Editing a nanobody against the helical face of a YdhG-like domain

The surface this nanobody covers is mostly helical and mostly greasy. Valines, alanines and a leucine form a shallow nonpolar patch, with a histidine and a glutamate among them and a proline, a glutamine and an asparagine in the loops at its edge. The target is a YdhG-like domain-containing protein from Pseudomonadota, and the sequence used here may be one domain of it.

Target sequence: MMKPPAASIDDYLSKLPLEQRTALETLRGQIRAVVPQAEETISYGLPTFKLNGNLVHFGAAAKHCAFYPGAVMDHFADRLAGFETAKGTIRFQPAAPLPPDLIHDIVAFRVVQNLEIAAERAARKAR

Starting nanobody: EVQLVESGGGLVQAGGSLRLSCVASGIDISKELMAWYRQPPGNERDWVATIRKDIIEYADSVKGRFTVSRDNAKNTLYLQMNSLEPEDTATYYCWDLFKRIWGQGTLVTVSS

Predicted starting complex, target first:
Amino acid sequence: MMKPPAASIDDYLSKLPLEQRTALETLRGQIRAVVPQAEETISYGLPTFKLNGNLVHFGAAAKHCAFYPGAVMDHFADRLAGFETAKGTIRFQPAAPLPPDLIHDIVAFRVVQNLEIAAERAARKAR
Amino acid sequence: EVQLVESGGGLVQAGGSLRLSCVASGIDISKELMAWYRQPPGNERDWVATIRKDIIEYADSVKGRFTVSRDNAKNTLYLQMNSLEPEDTATYYCWDLFKRIWGQGTLVTVSS
């Protein structure tokens, strides 16, 4: 059943069972610590951080939480070997949050990717 | 040990200029993603500018008035602030994204 997208990350999280809400508030805080300047919004129906475009998404599914870090899976393949992954997704249980250093390094990698893409776009426009 | 130390803050009249410095130790600042943030009294920290290699970005509120530069020989990041307004009053921090390190901050007060 399709529902209207949540109006905000707070709205999205307020509708979750306590375990998932707590785990995703923790993830949200960890991402915010890396990118305090990033905009928090909803994109594709998911909690989203934006900085020079969409940076990362996260959310809840029926039986797990998920982190959607974008085009990073091959770069982090060795560090992701012990985690449940699917197409563009890192899954985790609320009771087993992702390691803070892994989140930091993934988000930092995404920041650099987006910054370089934005700089390339700016250079093309200045021609 | 990685440390970032800001200096150059002070009291300045509206329309004036200040240059802030952030001296880094324990890292090579030219290889980091560095940023300036500011925290107005009673508010959260706001992003001011980012520098990574030759790529520099500014918040809209400071674009055209503030300039970031870096002196690699001195391992120092600068923020040149011109045409200061009372709304620029804040504690200014430098930040290293890769190391997750903040400086102690330097206070800038702009009087009307």

Residues are numbered sequentially along each chain as shown. In the starting design, the third binding loop (CDR3) covers one part of the patch: Trp95 and Leu97 rest on target Val34, Leu97 also reaches Ala108 and Val111, and Phe98 lies against Ala108 and Val112. The second loop (CDR2) covers another part, with Ile55 against Leu115, Glu116 and Ala119. From the framework, Tyr37 and Trp47 reach Pro36 and Gln37 in a target loop. All structures and outcomes here are computed by a prediction model, not measured, and real binding may differ. Each round edits the running best, which changes only when an edited design ranks above it.

The first round edits Leu97 to Trp, in the middle of CDR3. Leu97 packs against target Val34, Ala108 and Val111, and its backbone hydrogen-bonds to His104. The edit is predicted to be very harmful, and the starting design stays the running best. The model no longer settles on a binding arrangement it trusts, so there are no new contacts to read. Tryptophan is just as nonpolar but much larger, and may be too big for this spot.

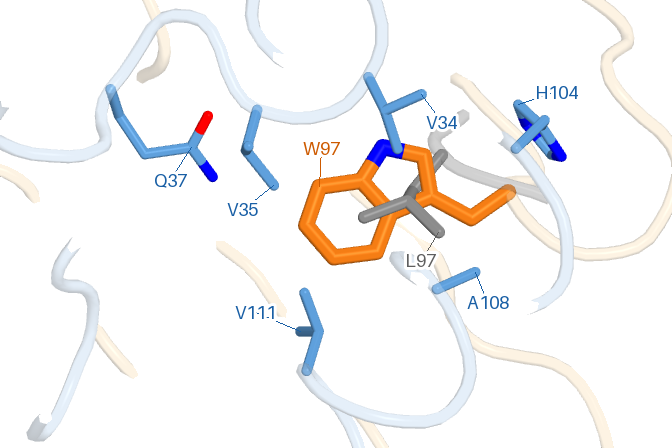
Leu97 to Trp, with the old side chain in gray, the new one in orange and target residues, including Val34, His104, Ala108 and Val111, in blue. In every panel, a dashed line is a polar contact in that particular model; only those that persist from model to model count as bonds in the text.

Next comes Trp95 to Tyr, also in CDR3, where the tryptophan packs on target Val34. The edited design ranks worse, a plain loss rather than a collapse, and is set aside. Tyr95 only grazes target His104. Nearby, Leu33 picks up Val111, but Arg52 loses Leu115 and Leu97 loses Val111. Tyrosine is smaller and more polar than tryptophan, which probably suits a valine less well.

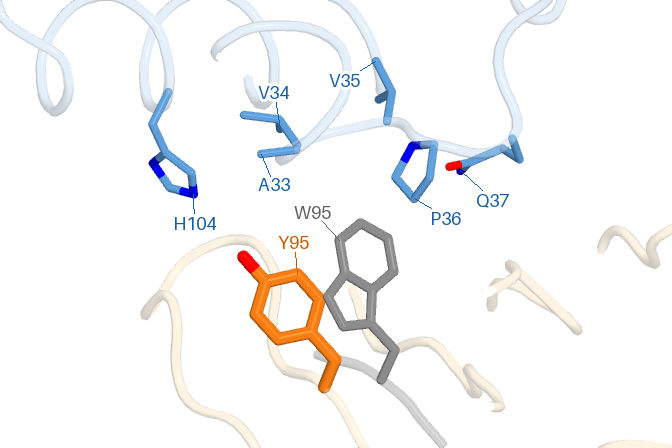
Trp95 to Tyr, with target residues Val34, Pro36, Gln37 and His104 among those drawn.

In CDR2, the following round edits Ile55 to Leu. Ile55 sits against target Leu115, Glu116 and Ala119. This looks like a gentle swap, one greasy side chain for another of the same size, yet affinity is expected to fall sharply and the starting design carries on. The model has no trusted pose for the variant. Since size and polarity hardly change, the different branching of the side chain is the likeliest culprit.

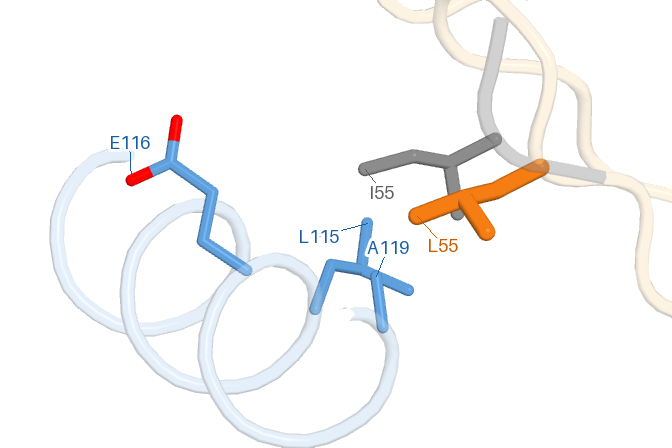
Ile55 to Leu, beside target residues Leu115, Glu116 and Ala119.

Two CDR3 edits arrive together in the next round: Leu97 to Arg and Arg100 to Tyr. Leu97 has the nonpolar contacts already described, while Arg100 forms a salt bridge with target Asp101 and packs on His104. The modelled interface deteriorates badly, and the pair is dropped. No reliable pose remains. A charged arginine is a poor match for the valines and alanine under Leu97, though the round can't divide the blame between the two edits.

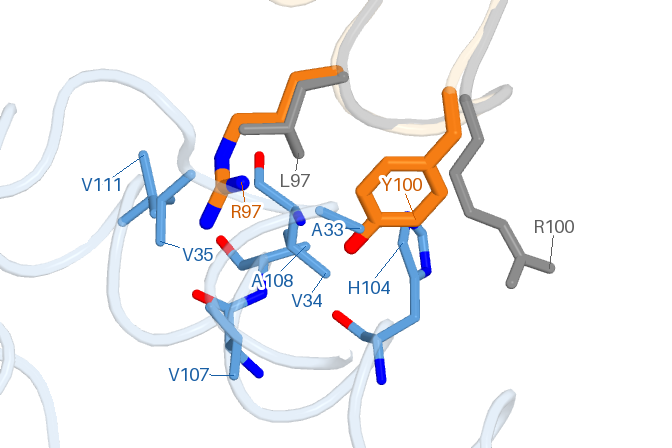
Leu97 to Arg and Arg100 to Tyr, with the variant laid onto the earlier design's pose and target residues Val34, His104, Ala108 and Val111 among those drawn.

Arg100 is then edited alone, to Pro. The arginine's partners are again target Asp101, through the salt bridge, and His104. A large loss is predicted, and the running best is unchanged. The model can't place this variant with confidence either. Proline has no charge to offer Asp101, and it also stiffens the backbone, so either effect could be at work.

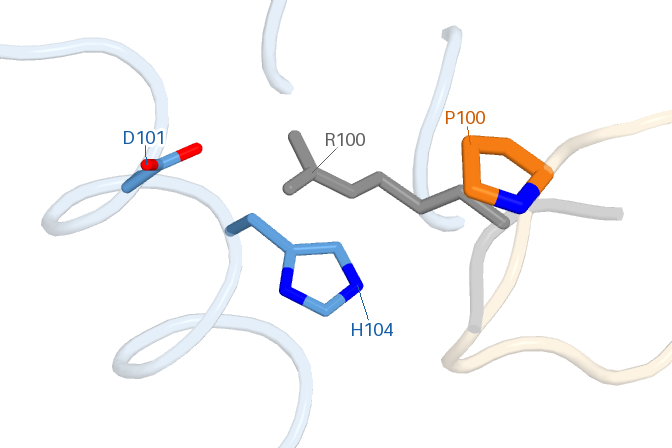
Arg100 to Pro, with the variant laid onto the earlier design's pose beside target residues Asp101 and His104.

Another pair follows: Leu33 to Ile in the first binding loop (CDR1) and Phe98 to Leu in CDR3. Leu33 makes only light contact with target Val111, Val112 and Leu115, whereas Phe98 packs firmly on Ala108 and Val112. Together the edits are predicted to be strongly harmful, and neither is kept. Again no dependable pose emerges. Leucine lacks the broad aromatic ring of phenylalanine, which may matter here, but the effect of the Leu33 edit can't be separated out.

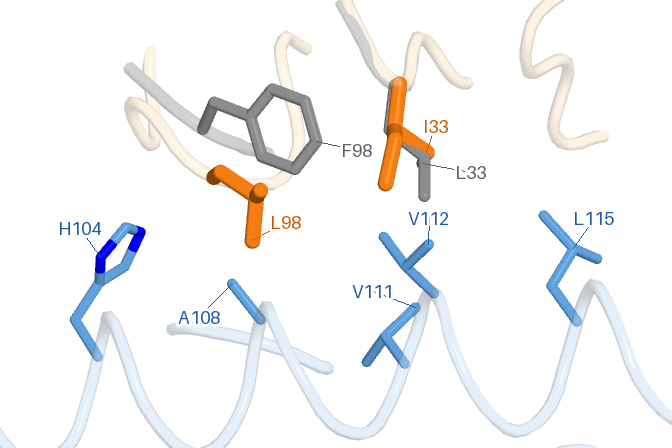
Phe98 to Leu and Leu33 to Ile, with the variant laid onto the earlier design's pose and target residues His104, Ala108, Val111, Val112 and Leu115 drawn.

The next round pairs Ile55 to Glu with Arg100 to Leu. One edit puts a negative charge where a greasy side chain met target Leu115, Glu116 and Ala119; the other removes the positive charge facing Asp101. The variant ranks far below the running best, which stays in place. Its pose is not trusted by the model. Like charges repel, so a glutamate beside target Glu116 is an unpromising match, although the round doesn't show which edit costs more.

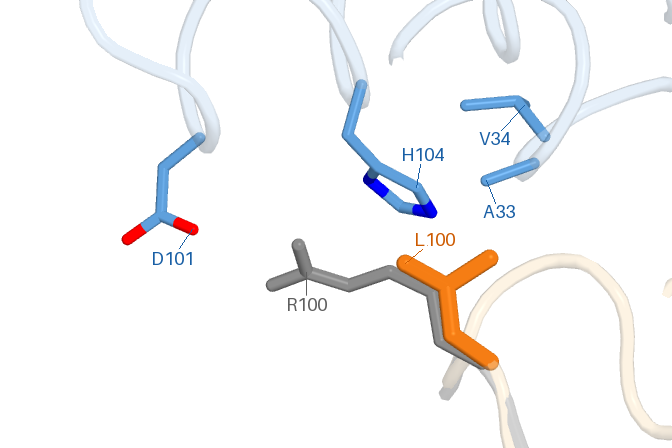
Arg100 to Leu, with the variant laid onto the earlier design's pose and target residues Ala33, Val34, Asp101 and His104 drawn.

Ile56 to Leu moves to a CDR2 residue with no steady contact to the target. This edit is predicted to be helpful, and the design carrying Leu56 becomes the running best. Leu56 has no steady target contact either, so the contacts don't explain the gain.

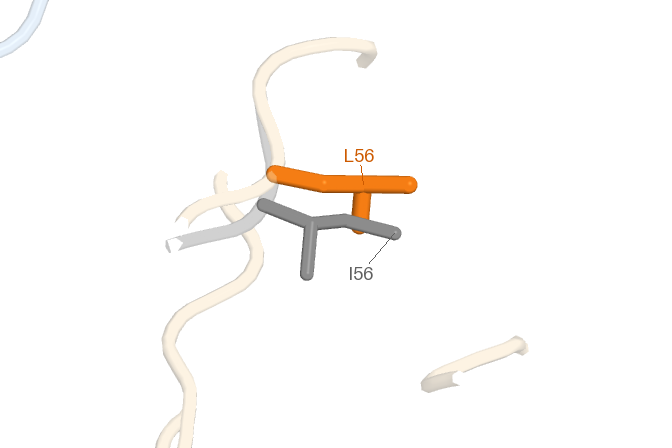
Ile56 to Leu, a position with no target residue close enough to be drawn.

On this new background, Arg100 to Leu is tried by itself. Here Arg100 keeps its salt bridge to target Asp101 and its packing on His104, and also hydrogen-bonds to His104. The outcome is a large predicted loss, and the Leu56 design remains the running best. The model offers no confident placement. Leucine can't form the salt bridge or the hydrogen bond, which is a reasonable explanation for the drop.

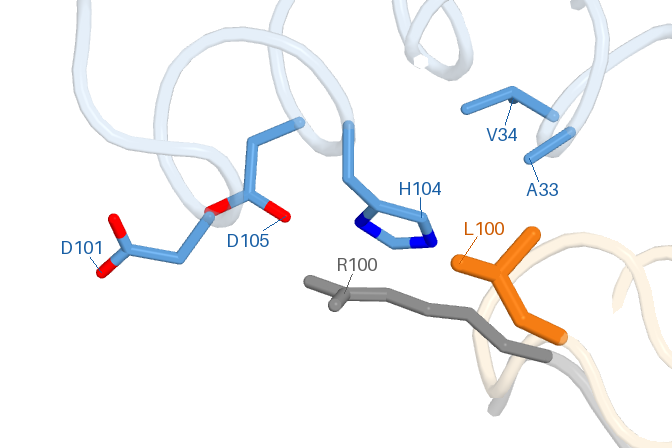
Arg100 to Leu on its own, with target residues Asp101, His104 and Asp105 among those drawn.

Thr50 to Tyr edits another CDR2 position without steady target contact. The edited design is expected to bind much more weakly, so it is not carried forward. Tyr50 does gain a contact, packing on target Val111. Tyr37 now hydrogen-bonds to the backbone of Val34, and Trp95 packs on His104. Against that, Leu97 loses both Val34 and Val111, Arg52 loses Leu115, and Arg100 ends up near target Arg79, a like charge. The much bulkier side chain has probably disturbed its neighbors.

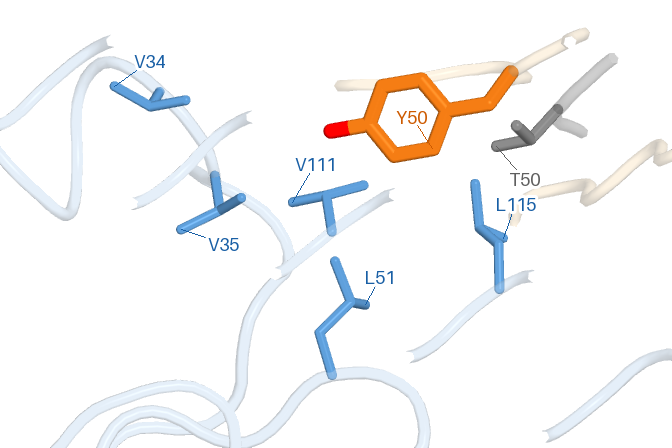
Thr50 to Tyr, with target residues Val34, Leu51, Val111 and Leu115 among those drawn.

The next round returns to CDR2 with Arg52 to Lys and Ile55 to Leu together. Arg52 packs on target Leu115; Ile55 packs on Leu115, Glu116 and Ala119. The modelled interface worsens severely, and the running best holds. No trustworthy pose is found. Leucine at 55 had already failed alone on the starting design, so it may account for much of this, while the lysine's own effect stays unknown.

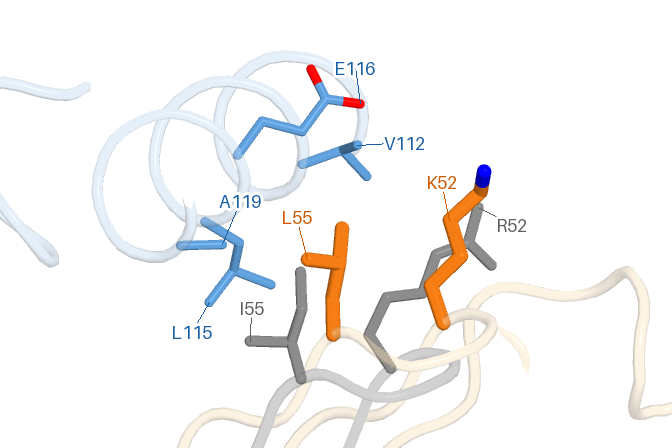
Ile55 to Leu and Arg52 to Lys, with target residues Val112, Leu115, Glu116 and Ala119 drawn.

Glu57 to Gln, still in CDR2, trades an acid for its neutral counterpart of nearly the same size. Glu57 hydrogen-bonds to target Asn52 and packs on Leu115. The edited design ranks better and becomes the running best, now with Leu56 and Gln57. Gln57 keeps both contacts, while Arg100 gives up its hydrogen bond to His104. Since the contacts of residue 57 are unchanged, the likely benefit is losing a negative charge that nothing on the target was pairing with.

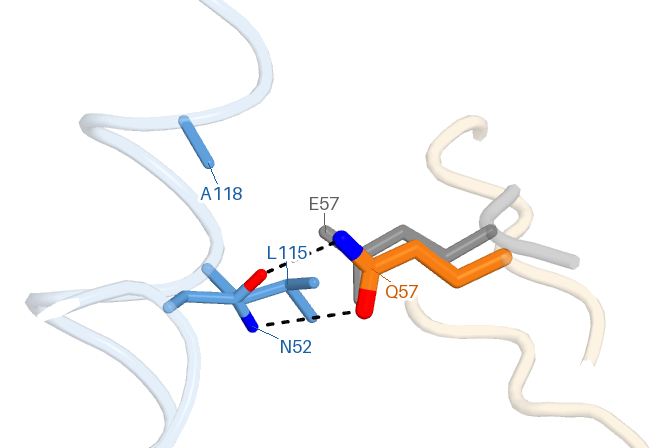
Glu57 to Gln, beside target residues Asn52, Leu115 and Ala118.

Now two edits are made at once: Arg52 to Tyr in CDR2 and Arg100 to Gly in CDR3. Arg52 packs on target Leu115, and Arg100 has its salt bridge to Asp101 and packing on His104. Together they are expected to enhance affinity, and both are carried forward. Tyr52 packs on Val112 as well as Leu115, while Gly100 has only a faint contact with His104. An aromatic ring plausibly suits this greasy ground better than a charged chain, but the round can't say how much either edit contributes.

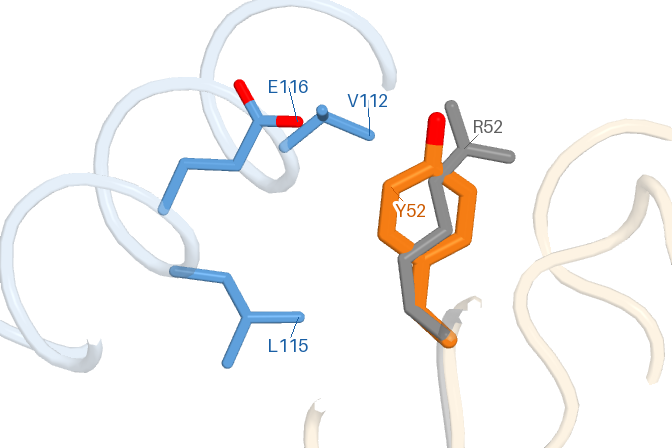
Arg52 to Tyr, beside target residues Val112, Leu115 and Glu116.

Phe98 to Thr follows. In the running best, Phe98 packs on target Val112. The predicted loss is large, and the edit is discarded. Thr98 makes only slight contact with His104. Tyr52 gains Glu116, but framework residue Trp102 loses its packing on Pro36. Threonine is smaller and more polar than phenylalanine, and probably leaves the nonpolar patch poorly covered.

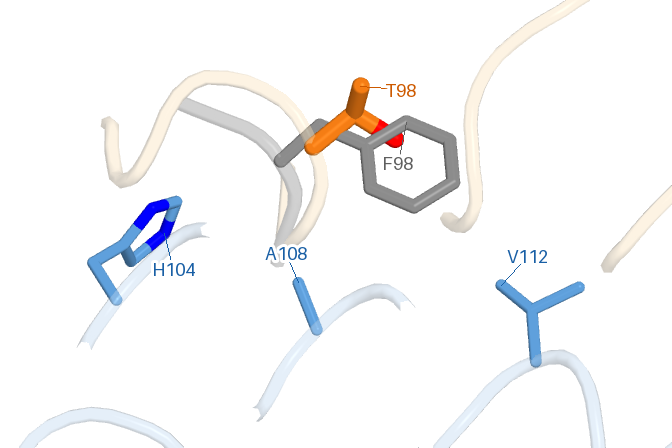
Phe98 to Thr, beside target residues His104, Ala108 and Val112.

The same phenylalanine is next edited to Ile, which tests a side chain that stays greasy. Its contact to preserve is again target Val112. This variant too ranks much worse, leaving the running best as it was. Ile98 lightly touches His104 and Ala108 but no longer packs on Val112, while Tyr37 loses Gln37 and Trp102 loses Pro36. Greasiness alone seems not to be enough; the size of the aromatic ring probably matters.

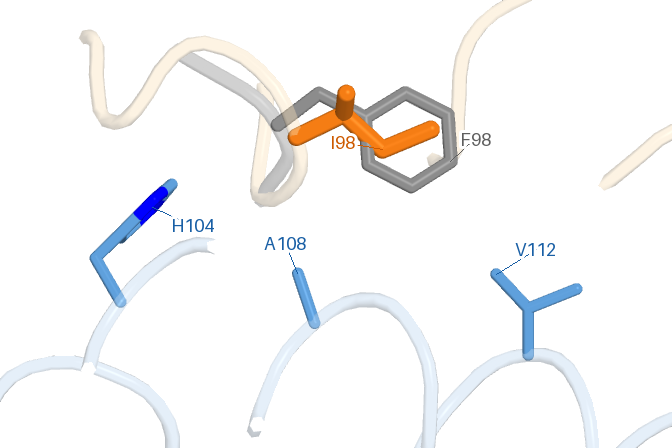
Phe98 to Ile, beside target residues His104, Ala108 and Val112.

Tyr52 to Asn and Ile55 to Arg then change CDR2 together. Tyr52 packs on target Val112 and Leu115, and Ile55 on Leu115, Glu116 and Ala119. The pair is predicted to be very harmful and goes no further. Yet both new residues find a partner in Glu116: the binder's Asn52 hydrogen-bonds to it, and Arg55 packs on it and forms a salt bridge. The nanobody sits differently on the target, however, and these polar contacts apparently don't make up for the lost nonpolar packing.

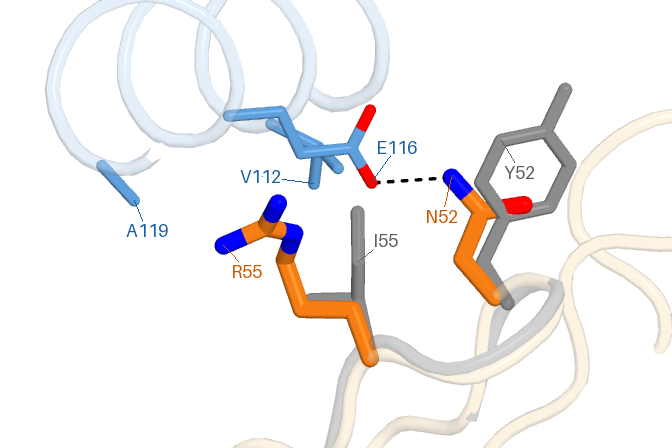
Ile55 to Arg and Tyr52 to Asn, with the old binder laid onto the new pose and target residues Val112, Glu116 and Ala119 drawn.

Ile55 to Thr is a single edit at the same position, where the isoleucine still packs on target Leu115, Glu116 and Ala119. Affinity is expected to drop steeply, and the edit is rejected. Thr55 packs on Val112 instead, while Tyr37 loses Pro36 and Leu97 loses Val34. Threonine is smaller and more polar than isoleucine, so it likely gives weaker nonpolar packing.

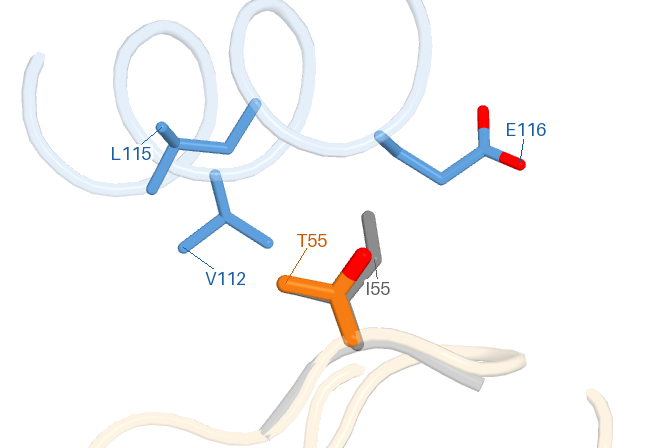
Ile55 to Thr, with the old binder laid onto the new pose and target residues Val112, Leu115 and Glu116 drawn.

That leaves the design with Tyr52, Leu56, Gln57 and Gly100 as the overall best. It ranks far better than the starting nanobody, and the model is confident in its predicted interface.

Best design: EVQLVESGGGLVQAGGSLRLSCVASGIDISKELMAWYRQPPGNERDWVATIYKDILQYADSVKGRFTVSRDNAKNTLYLQMNSLEPEDTATYYCWDLFKGIWGQGTLVTVSS

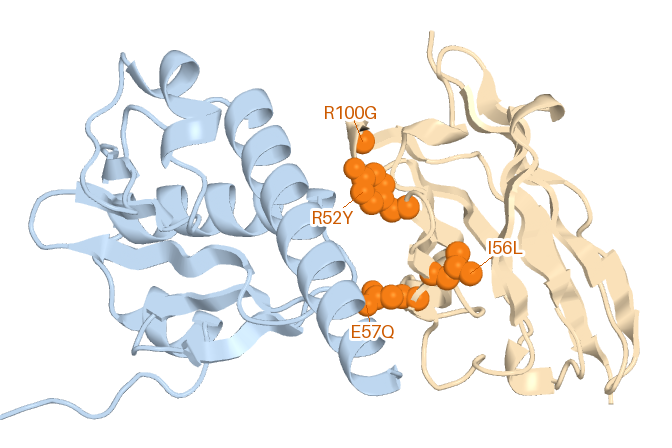
The whole complex, with the target in pale blue, the binder in pale orange and the side chains that differ from the start as orange spheres.

What does this target want from a binder? The predictions favor a nonpolar core with closely matched shapes. At 55, isoleucine is the side chain to keep: leucine and threonine each fail alone, and glutamate and arginine fail in pairs. At 98, phenylalanine is favored over threonine and isoleucine, and over leucine in a paired edit. Leucine suits 97, where tryptophan fails alone and arginine fails in a pair. Tryptophan at 95 is preferred to tyrosine.

Around that core, a neutral glutamine at 57 can hold target Asn52 while packing on Leu115. Tyrosine at 52 looks promising over Val112 and Leu115, though it was only tested alongside Gly100. Position 100 is less settled: proline and leucine each fail in place of arginine, yet glycine is accepted together with Tyr52, so the salt bridge to Asp101 doesn't seem indispensable. Leucine at 56 helps for reasons the contacts don't show. Tyr37, Trp47 and Trp102 reach the Pro36 and Gln37 loop in the best design, but none of them was edited, so their importance is untested.

The things to avoid are charge or extra polarity over the valines, alanines and Leu115, a bulky side chain at 50, and the assumption that one greasy residue can stand in for another. A new contact, even a salt bridge, is no sure sign of a better design if the nonpolar packing around it is lost.